Student: The target is NifW, the nitrogenase-stabilizing/protective protein of Bradyrhizobium diazoefficiens: MISSSPATGILDRLGKASSAEEFFSLLGVEYDPKIVNVARLHILKRMGQYLAQEKFAGAAEPEIRTRCKAMLERAYGDFVASSPIDERVFKVLKDAVSDSKKAAAFVPLSELK

The starting antibody Fv, numbered sequentially along each chain, is: VH: QVQLQESGPGLVKPSETLSLTCTVSGFSLKTSDLHWVRQAPGKGLEWLGVIWSGVLKRYNTPFTSRLTISVDTSKNQFSLKLSSVTAADTAVYYCAREEDFAFDHWGQGTLVTVSS VL: EIVLTQSPDFQSVTPKEKVTITCRASQSINTNLHWYQQKPDQSPKLLIKHASTLHSGIPSRFSGSGSGTDFTLTINSLEAEDAATYYCQQAYDLPLTFGQGTKLEIK

This is the structural model for those sequences.
């Protein structure tokens, strides 16, 4: 039985996803829609940054999938806040985009001034 | 100095695969976010796909079955393959570097004509 | 997919006049909108990012405004070199999309 064909790897399936939310679905990662609505592309781009530090050469597809899931969870966690989502979270994301060389650590709303 | 330069065949036959290469200099492919954008003659701009940080790929919906984007960091190359082309794929193809989801640097573009 | 509709499609303009181009998004995109200028046979050039931030090296006669669904590119005191096609682009969600373009010509 070849239900997990190598020609359709998880990275390729993520590339065909029709929305940011589909990344979460494909990898089985729970999320708060309010967070994704504010930071959807920033989360995915951060996931890309974490994945760039991974080596997949020779890894089996289940291991690649597990690492992708972990990196999405980590990326999503970076944008989760301990206080209500508001314009400050959005401003921090805009500031981070303006300073692209700065890899932002998790910045909870309680730490924003 | 940031530079991007597209290269590839100017003419491709229908049903074949279009292959383009973007050669970059002045920045690292491993830490960059690179896109392909095309423009049919006399028409607007169409986003094709991205590779973020040399790893995470995303394709525009109509192209998910035909488009492959890849990087070769040892050659400073960012590549596109588009299979099963038709006349509708005739366009100028651009590679572009993204900063903060805006395209701040573009290649000069390369015209690809799909014709028998 | 987020559709961007620009207005007008074409405008013939007199030098030194104020020119306004609009972009309307099919849903709220907050301030995730960028503007590009494209001259014939050239690559697009980034003008305005995040609705209102002037890109480095762009003349101050260009400005952008708006948030949500309605955005405006303004050229104060049009120069002959500003004859070009202008595109808006949203960066709220994938796929990234562009407006259909607004062509400005000099009278």
């Amino acid at each position: 039985m070849i239900s997990s064909s190598p020609a359709t790897g998880i990275l390729d399936r993520l590339g065909k996803a029709s929305s940011a939310e589909e990344f979460f679905s494909l990898l089985g990662v729970e999320y708060d829609p309010k967070i994704v609505n504010v930071a959807r592309l920033h989360i995915l781009k951060r996931m890309g940054q974490y994945l760039a530090q991974e080596k997949f050469a020779g890894a089996a597809e289940p291991e690649i999938r597990t690492r992708c899931k972990a990196m999405l969870e980590r990326a999503y966690g970076d944008f989760v806040a301990s206080s209500p989502i508001d314009e400050r979270v959005f401003k921090v994301l805009k500031d981070a985009v303006s300073d692209s060389k700065k890899a932002a650590a998790f910045v909870p709303l309680s730490e924003l001034k | 100095q940031v530079q991007l330069q597209e290269s590839g065949p100017g003419l491709v036959k229908p049903s074949e695969t279009l292959s383009l290469t973007c050669t970059v200099s002045g920045f690292s492919l491993k830490t960059s976010d690179l896109h392909w954008v095309r423009q049919a003659p006399g028409k607007g701009l169409e986003w094709l796909g991205v590779i973020w940080s040399g790893v995470l790929k995303r394709y525009n919906t109509p192209f998910t079955s035909r488009l492959t984007i890849s990087v070769d960091t040892s050659k400073n190359q960012f590549s596109l393959k588009l299979s099963s082309v038709t006349a509708a794929d005739t366009a100028v193809y651009y590679c572009a570097r993204e900063e903060d989801f805006a395209f701040d640097h573009w290649g000069q573009g390369t015209l690809v004509t799909v014709s028998s | 997919e987020i559709v961007l509709t620009q207005s007008p499609d074409f405008q013939s303009v007199t030098p030194k006049e104020k020119v306004t181009i609009t972009c309307r998004a099919s849903q709220s995109i907050n301030t995730n909108l960028h503007w590009y200028q494209q001259k014939p046979d050239q690559s697009p050039k980034l003008l305005i990012k995040h609705a209102s931030t002037l890109h480095s090296g762009i003349p101050s006669r260009f400005s952008g405004s708006g948030s949500g669904t309605d955005f405006t590119l303004t050229i104060n005191s049009l120069e002959a070199e500003d004859a070009a096609t202008y595109y808006c682009q949203q960066a709220y969600d994938l796929p990234l999309t562009f407006g259909q373009g607004t062509k400005l010509e000099i009278k």

Tutor: All structures here are computed, so every binding effect is a prediction, not a measurement.

Student: What does heavy Y59N do in the first trial?

Tutor: Predicted affinity hardly changes, so the start remains the parent, the design we build on. Heavy N59 loses the tyrosine's packing against target G15 but keeps the hydrogen bond between their backbones, which needs no particular side chain.

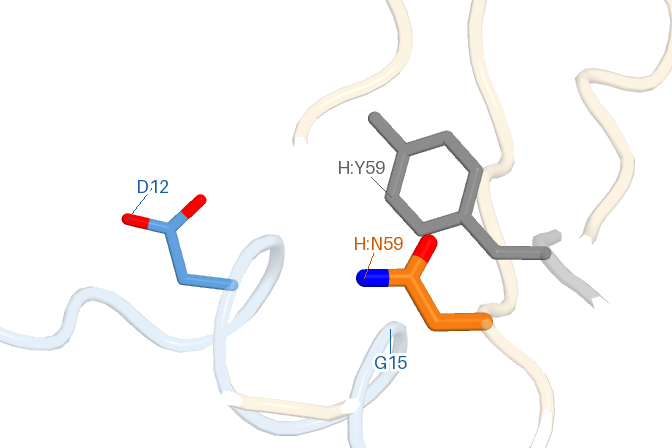
Heavy Y59N, with the old side chain gray, the new one orange, and target D12 and G15 blue. Here and below, any dashes link polar atoms that lie close in one sampled model; some don't hold up in repeat predictions, and the text doesn't count them.

Student: And heavy W52M + heavy L56Y + light T31S?

Tutor: The modelled interface deteriorates. Heavy W52 lies against target L44 and K45, whereas methionine reaches only K45. Heavy Y56 trades target M47 for L51, and the backbone bond to target G15 disappears. Light 31 is peripheral, so the heavy mutations seem the likelier cause.

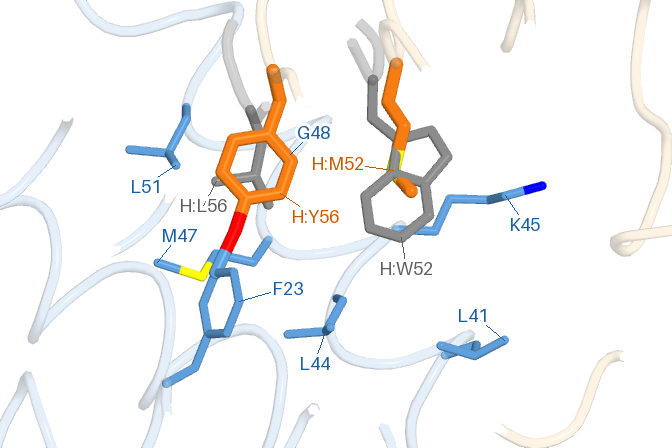
Heavy L56Y + heavy W52M, with target F23, L44, K45, M47 and L51.

Student: What about heavy W52L + heavy Y59T + heavy D100L?

Tutor: The modelled interaction probably gets weaker, and the parent stays. Heavy L52 still meets target L44 and K45, heavy T59 keeps the backbone bond, and heavy L100 exchanges target V97 for H42 and F90. Heavy F101 loses target H42, but no single mutation can be blamed.

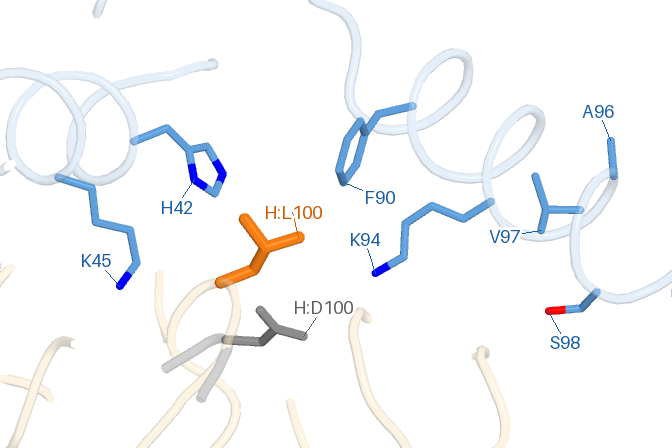
Heavy D100L, with target H42, F90 and V97.

Student: How does light Y92H fare?

Tutor: Predicted affinity is about level, so it is not kept. A hydrogen bond to target R40 replaces one to the backbone of target N37, and the binder shifts. One polar contact may compensate for the other.

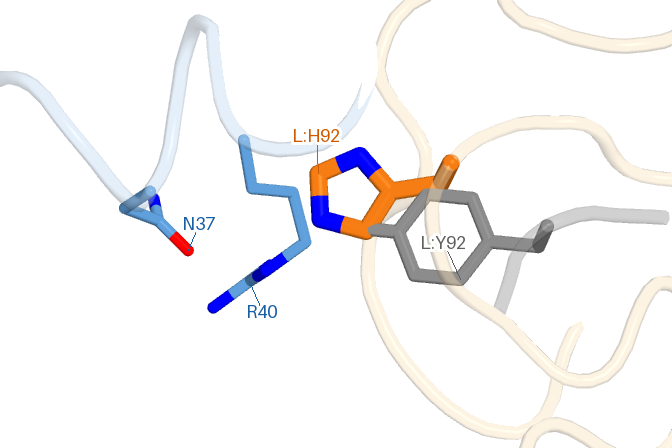
Light Y92H, with target N37 and R40.

Student: What happens with heavy W52E + heavy L56S + heavy D100T?

Tutor: Predicted affinity decreases sharply. The binder cannot be placed reliably, so its new contacts are unknown. In the parent, heavy W52 and L56 cover target F23, L44, K45, M47 and G48. Smaller polar residues plausibly suit that largely nonpolar surface poorly, though heavy D100T may contribute.

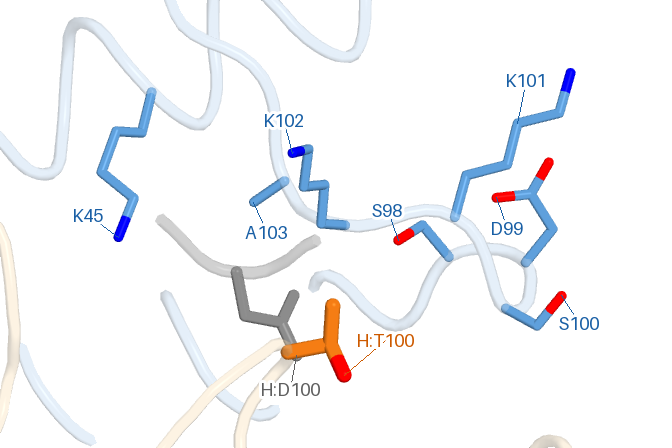
Heavy D100T, with target K45 and S98 through A103.

Student: And heavy W52Y + light A91S + light D93E?

Tutor: The modelled interface improves, making this the parent. Heavy Y52 keeps an aromatic ring against target L44 and K45, while light 91 still only grazes target L41. The longer light E93 retains the salt bridge to target R40, despite approaching the negative target E21. Heavy R58 also gains a hydrogen bond to the backbone of target L14. The credit belongs to the set.

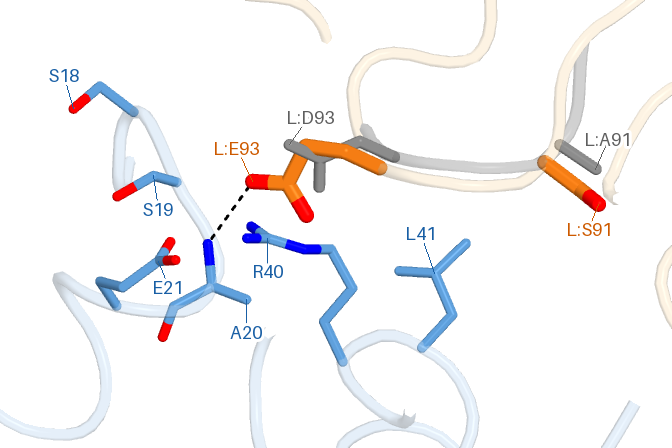
Light D93E + light A91S, with target E21, R40 and L41.

Student: What comes of heavy K30S + light T31S?

Tutor: The modelled interaction is much the same, and the parent stands. Heavy 30 only brushes target A52 and light 31 has no stable target contact, before or after.

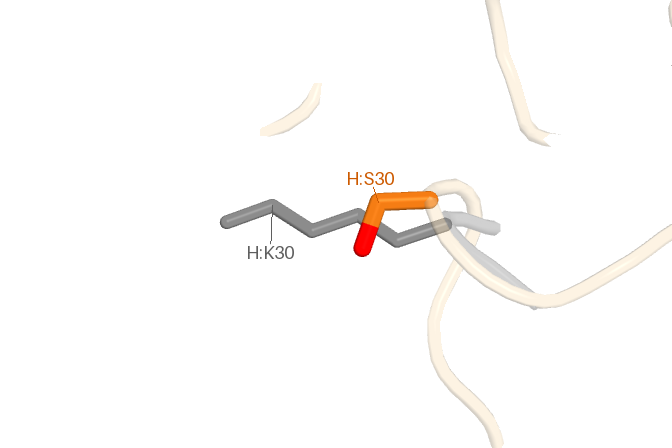
A close-up of heavy K30S.

Student: And heavy K30I?

Tutor: Predicted affinity again holds steady, so lysine stays. Isoleucine is just as marginal against target A52. With charged, polar and hydrophobic residues faring alike, this position appears to contribute little.

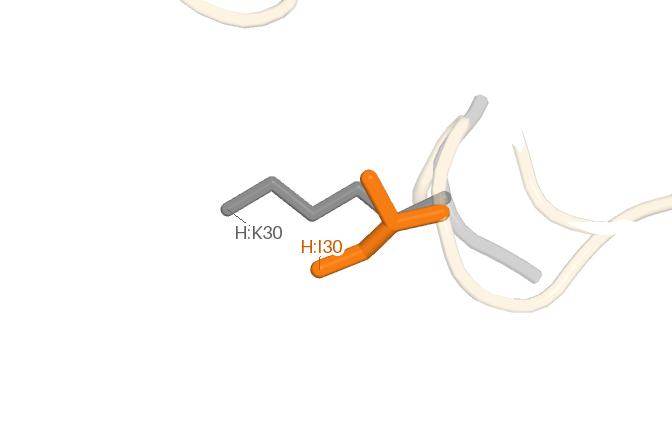
A close-up of heavy K30I.

Student: What about heavy L56W + light S91Y + light L94H?

Tutor: This combination is predicted to diminish binding. Heavy W56 adds target L44 to its contacts, light Y91 hardly engages, and light H94 stays on target L41. However, the binder shifts, separating heavy V55 from target L51 and heavy R58 from target L14 and G15. The added bulk may disturb the neighbouring fit.

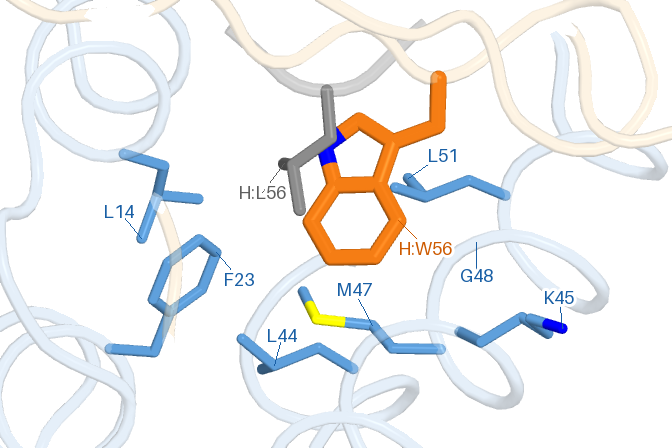
Heavy L56W, with target F23, L44, M47, G48 and L51.

Student: How does heavy R58L + light Y92N turn out?

Tutor: Predicted affinity increases, and both mutations enter the parent. Heavy R58 bonds to the backbone of target L14 and A17; leucine gives that up but remains against target F23 as the binder repositions. Light N92 loses the bond to target N37 and the packing on target R40. Those losses do not explain the gain, though leucine may suit the F23 surroundings better than a charged side chain.

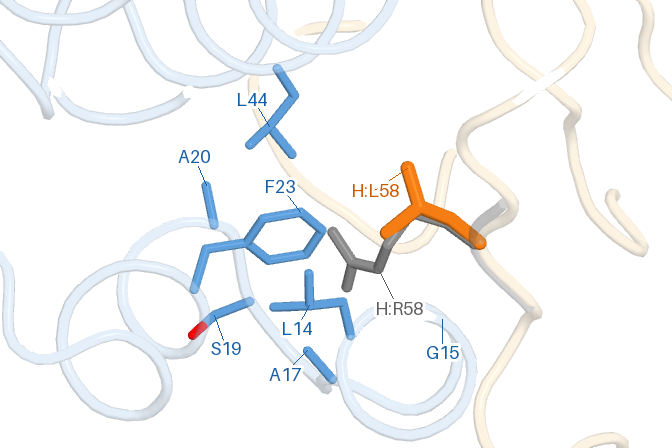
Heavy R58L, with target L14, G15, A17 and F23.

Student: And heavy L58F + light N92H + light E93D?

Tutor: The modelled interaction gets weaker. Heavy F58 adds target L44, light H92 hydrogen bonds to target R40, and light D93 keeps the salt bridge while nearing target E21. Heavy Y59 loses its packing on target G15, but the contacts offer no clear explanation.

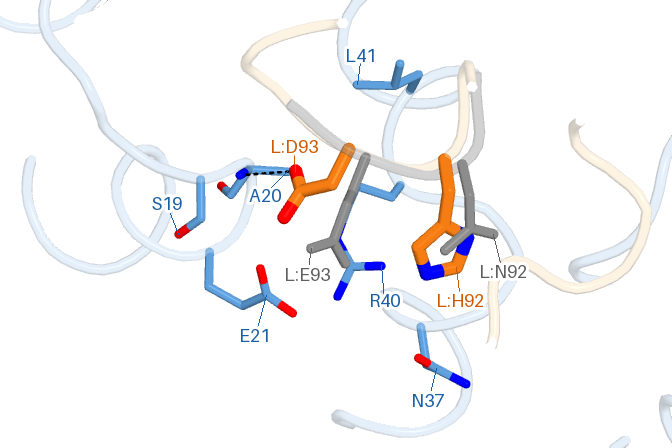
Light E93D + light N92H, with target A20, E21, N37 and R40.

Student: What does heavy S53Y + heavy V55M + heavy K57Q do?

Tutor: The modelled interface deteriorates greatly. Heavy Y53 makes new hydrogen bonds to target Q49 and S110, heavy M55 extends to target F56, and heavy 57 stays peripheral. Meanwhile, packing is lost between heavy L56 and target M47, heavy E98 and target K45, and light E93 and target R40. The larger side chains may gain their contacts at the expense of more valuable ones.

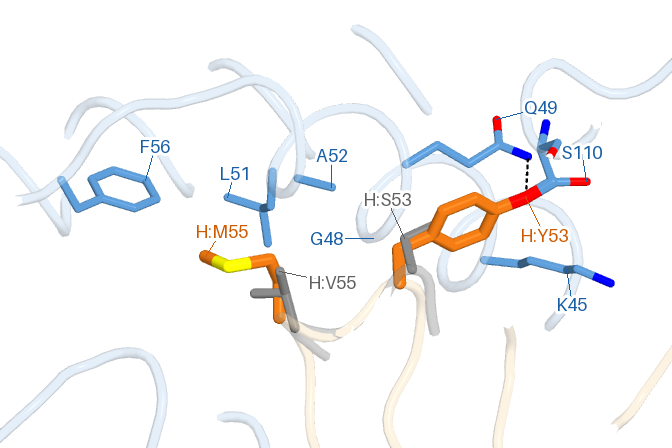
Heavy S53Y + heavy V55M, with target K45, Q49, F56 and S110.

Student: What about light E93L + light L96F?

Tutor: Predicted affinity decreases. Light L93 still rests against target R40 but cannot form a salt bridge, while light F96 makes fuller contact with target L41. Losing the charge pair is the likely cost, although this trial does not isolate it.

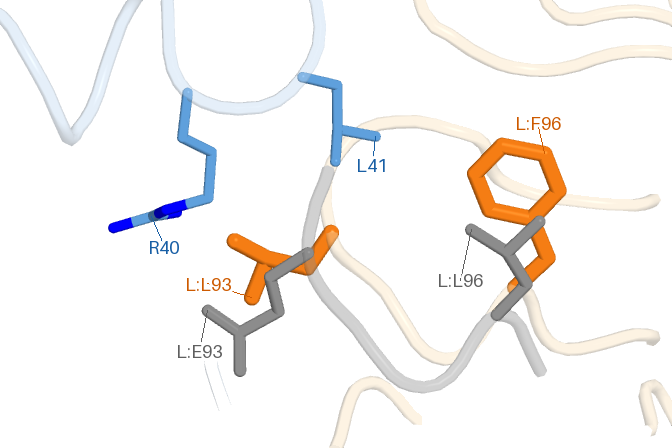
Light E93L + light L96F, with target R40 and L41.

Student: And light N92Y?

Tutor: It is predicted to boost binding slightly, and joins the parent. Where asparagine scarcely reaches the target, the restored tyrosine hydrogen bonds to both backbone and side chain of target N37 and lies against target R40. This suggests that heavy R58L drove the earlier paired gain.

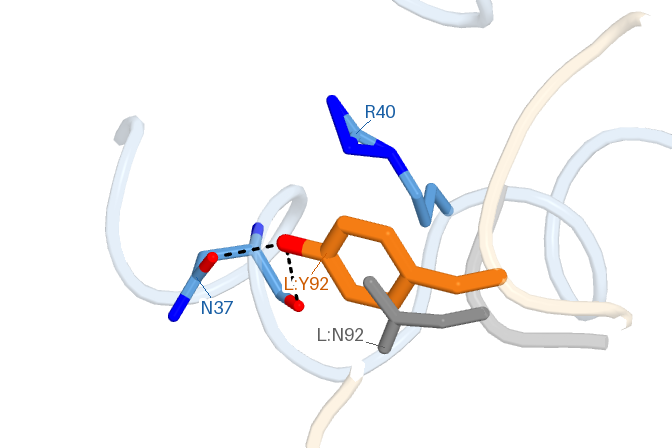
Light N92Y, with target N37 and R40.

Student: How does light L96V compare?

Tutor: The modelled interaction is essentially unchanged, so leucine stays. The shorter valine loses a glancing contact with target L41, which apparently matters little.

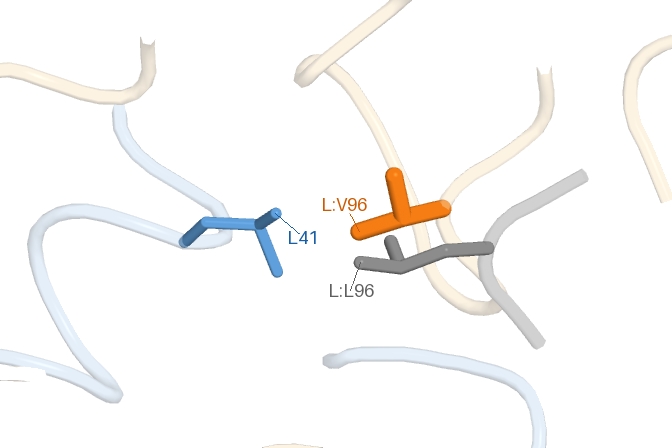
Light L96V, with target L41.

Student: And heavy L58K?

Tutor: The modelled interface deteriorates. Lysine keeps target F23 and adds a hydrogen bond to the backbone of target A17, but light Y92 loses its packing on target R40, and light E93 loses target S19 and A20. As with arginine, a positive side chain seems less suitable here than leucine, even with extra hydrogen bonding.

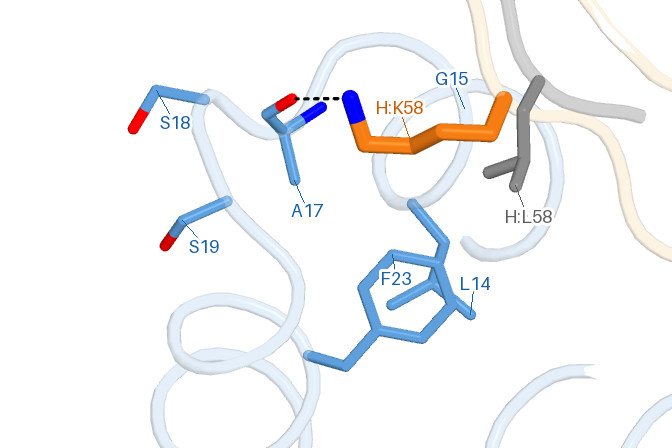
Heavy L58K, with target G15, A17 and F23.

Student: Which design ranks best overall?

Tutor: The one carrying heavy W52Y + heavy R58L + light A91S + light D93E, with a confidently modelled interface and predicted affinity far above the start: VH: QVQLQESGPGLVKPSETLSLTCTVSGFSLKTSDLHWVRQAPGKGLEWLGVIYSGVLKLYNTPFTSRLTISVDTSKNQFSLKLSSVTAADTAVYYCAREEDFAFDHWGQGTLVTVSS VL: EIVLTQSPDFQSVTPKEKVTITCRASQSINTNLHWYQQKPDQSPKLLIKHASTLHSGIPSRFSGSGSGTDFTLTINSLEAEDAATYYCQQSYELPLTFGQGTKLEIK

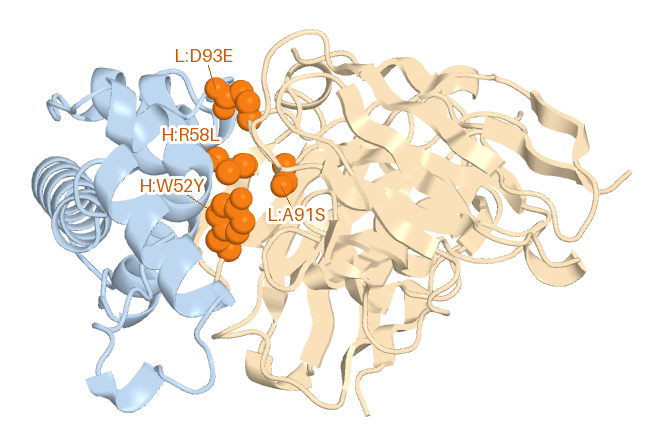
The final complex, with the target pale blue, the binder pale orange and side chains that differ from the start as orange spheres.

Student: So what does this target want from a binder?

Tutor: The predictions favor acidic partners for its positive charges: heavy D33 and E98 for target K45, and light E93 for target R40. They also favor aromatic rings, with heavy Y52 on target L44 and K45, and light Y92 beside target N37 and R40. Leucines at heavy 56 and 58 suit target F23. Heavy V55 covers target L51 and A52, while light L94 and the unvaried heavy F101 cover target L41.

Heavy 30 and 59 tolerate the single mutations tried. The models argue against a positive charge at heavy 58 and, less certainly because mutations came together, against smaller polar residues at heavy 52 and 56, extra bulk at heavy 53, 55 and 56, or removing the acid at light 93.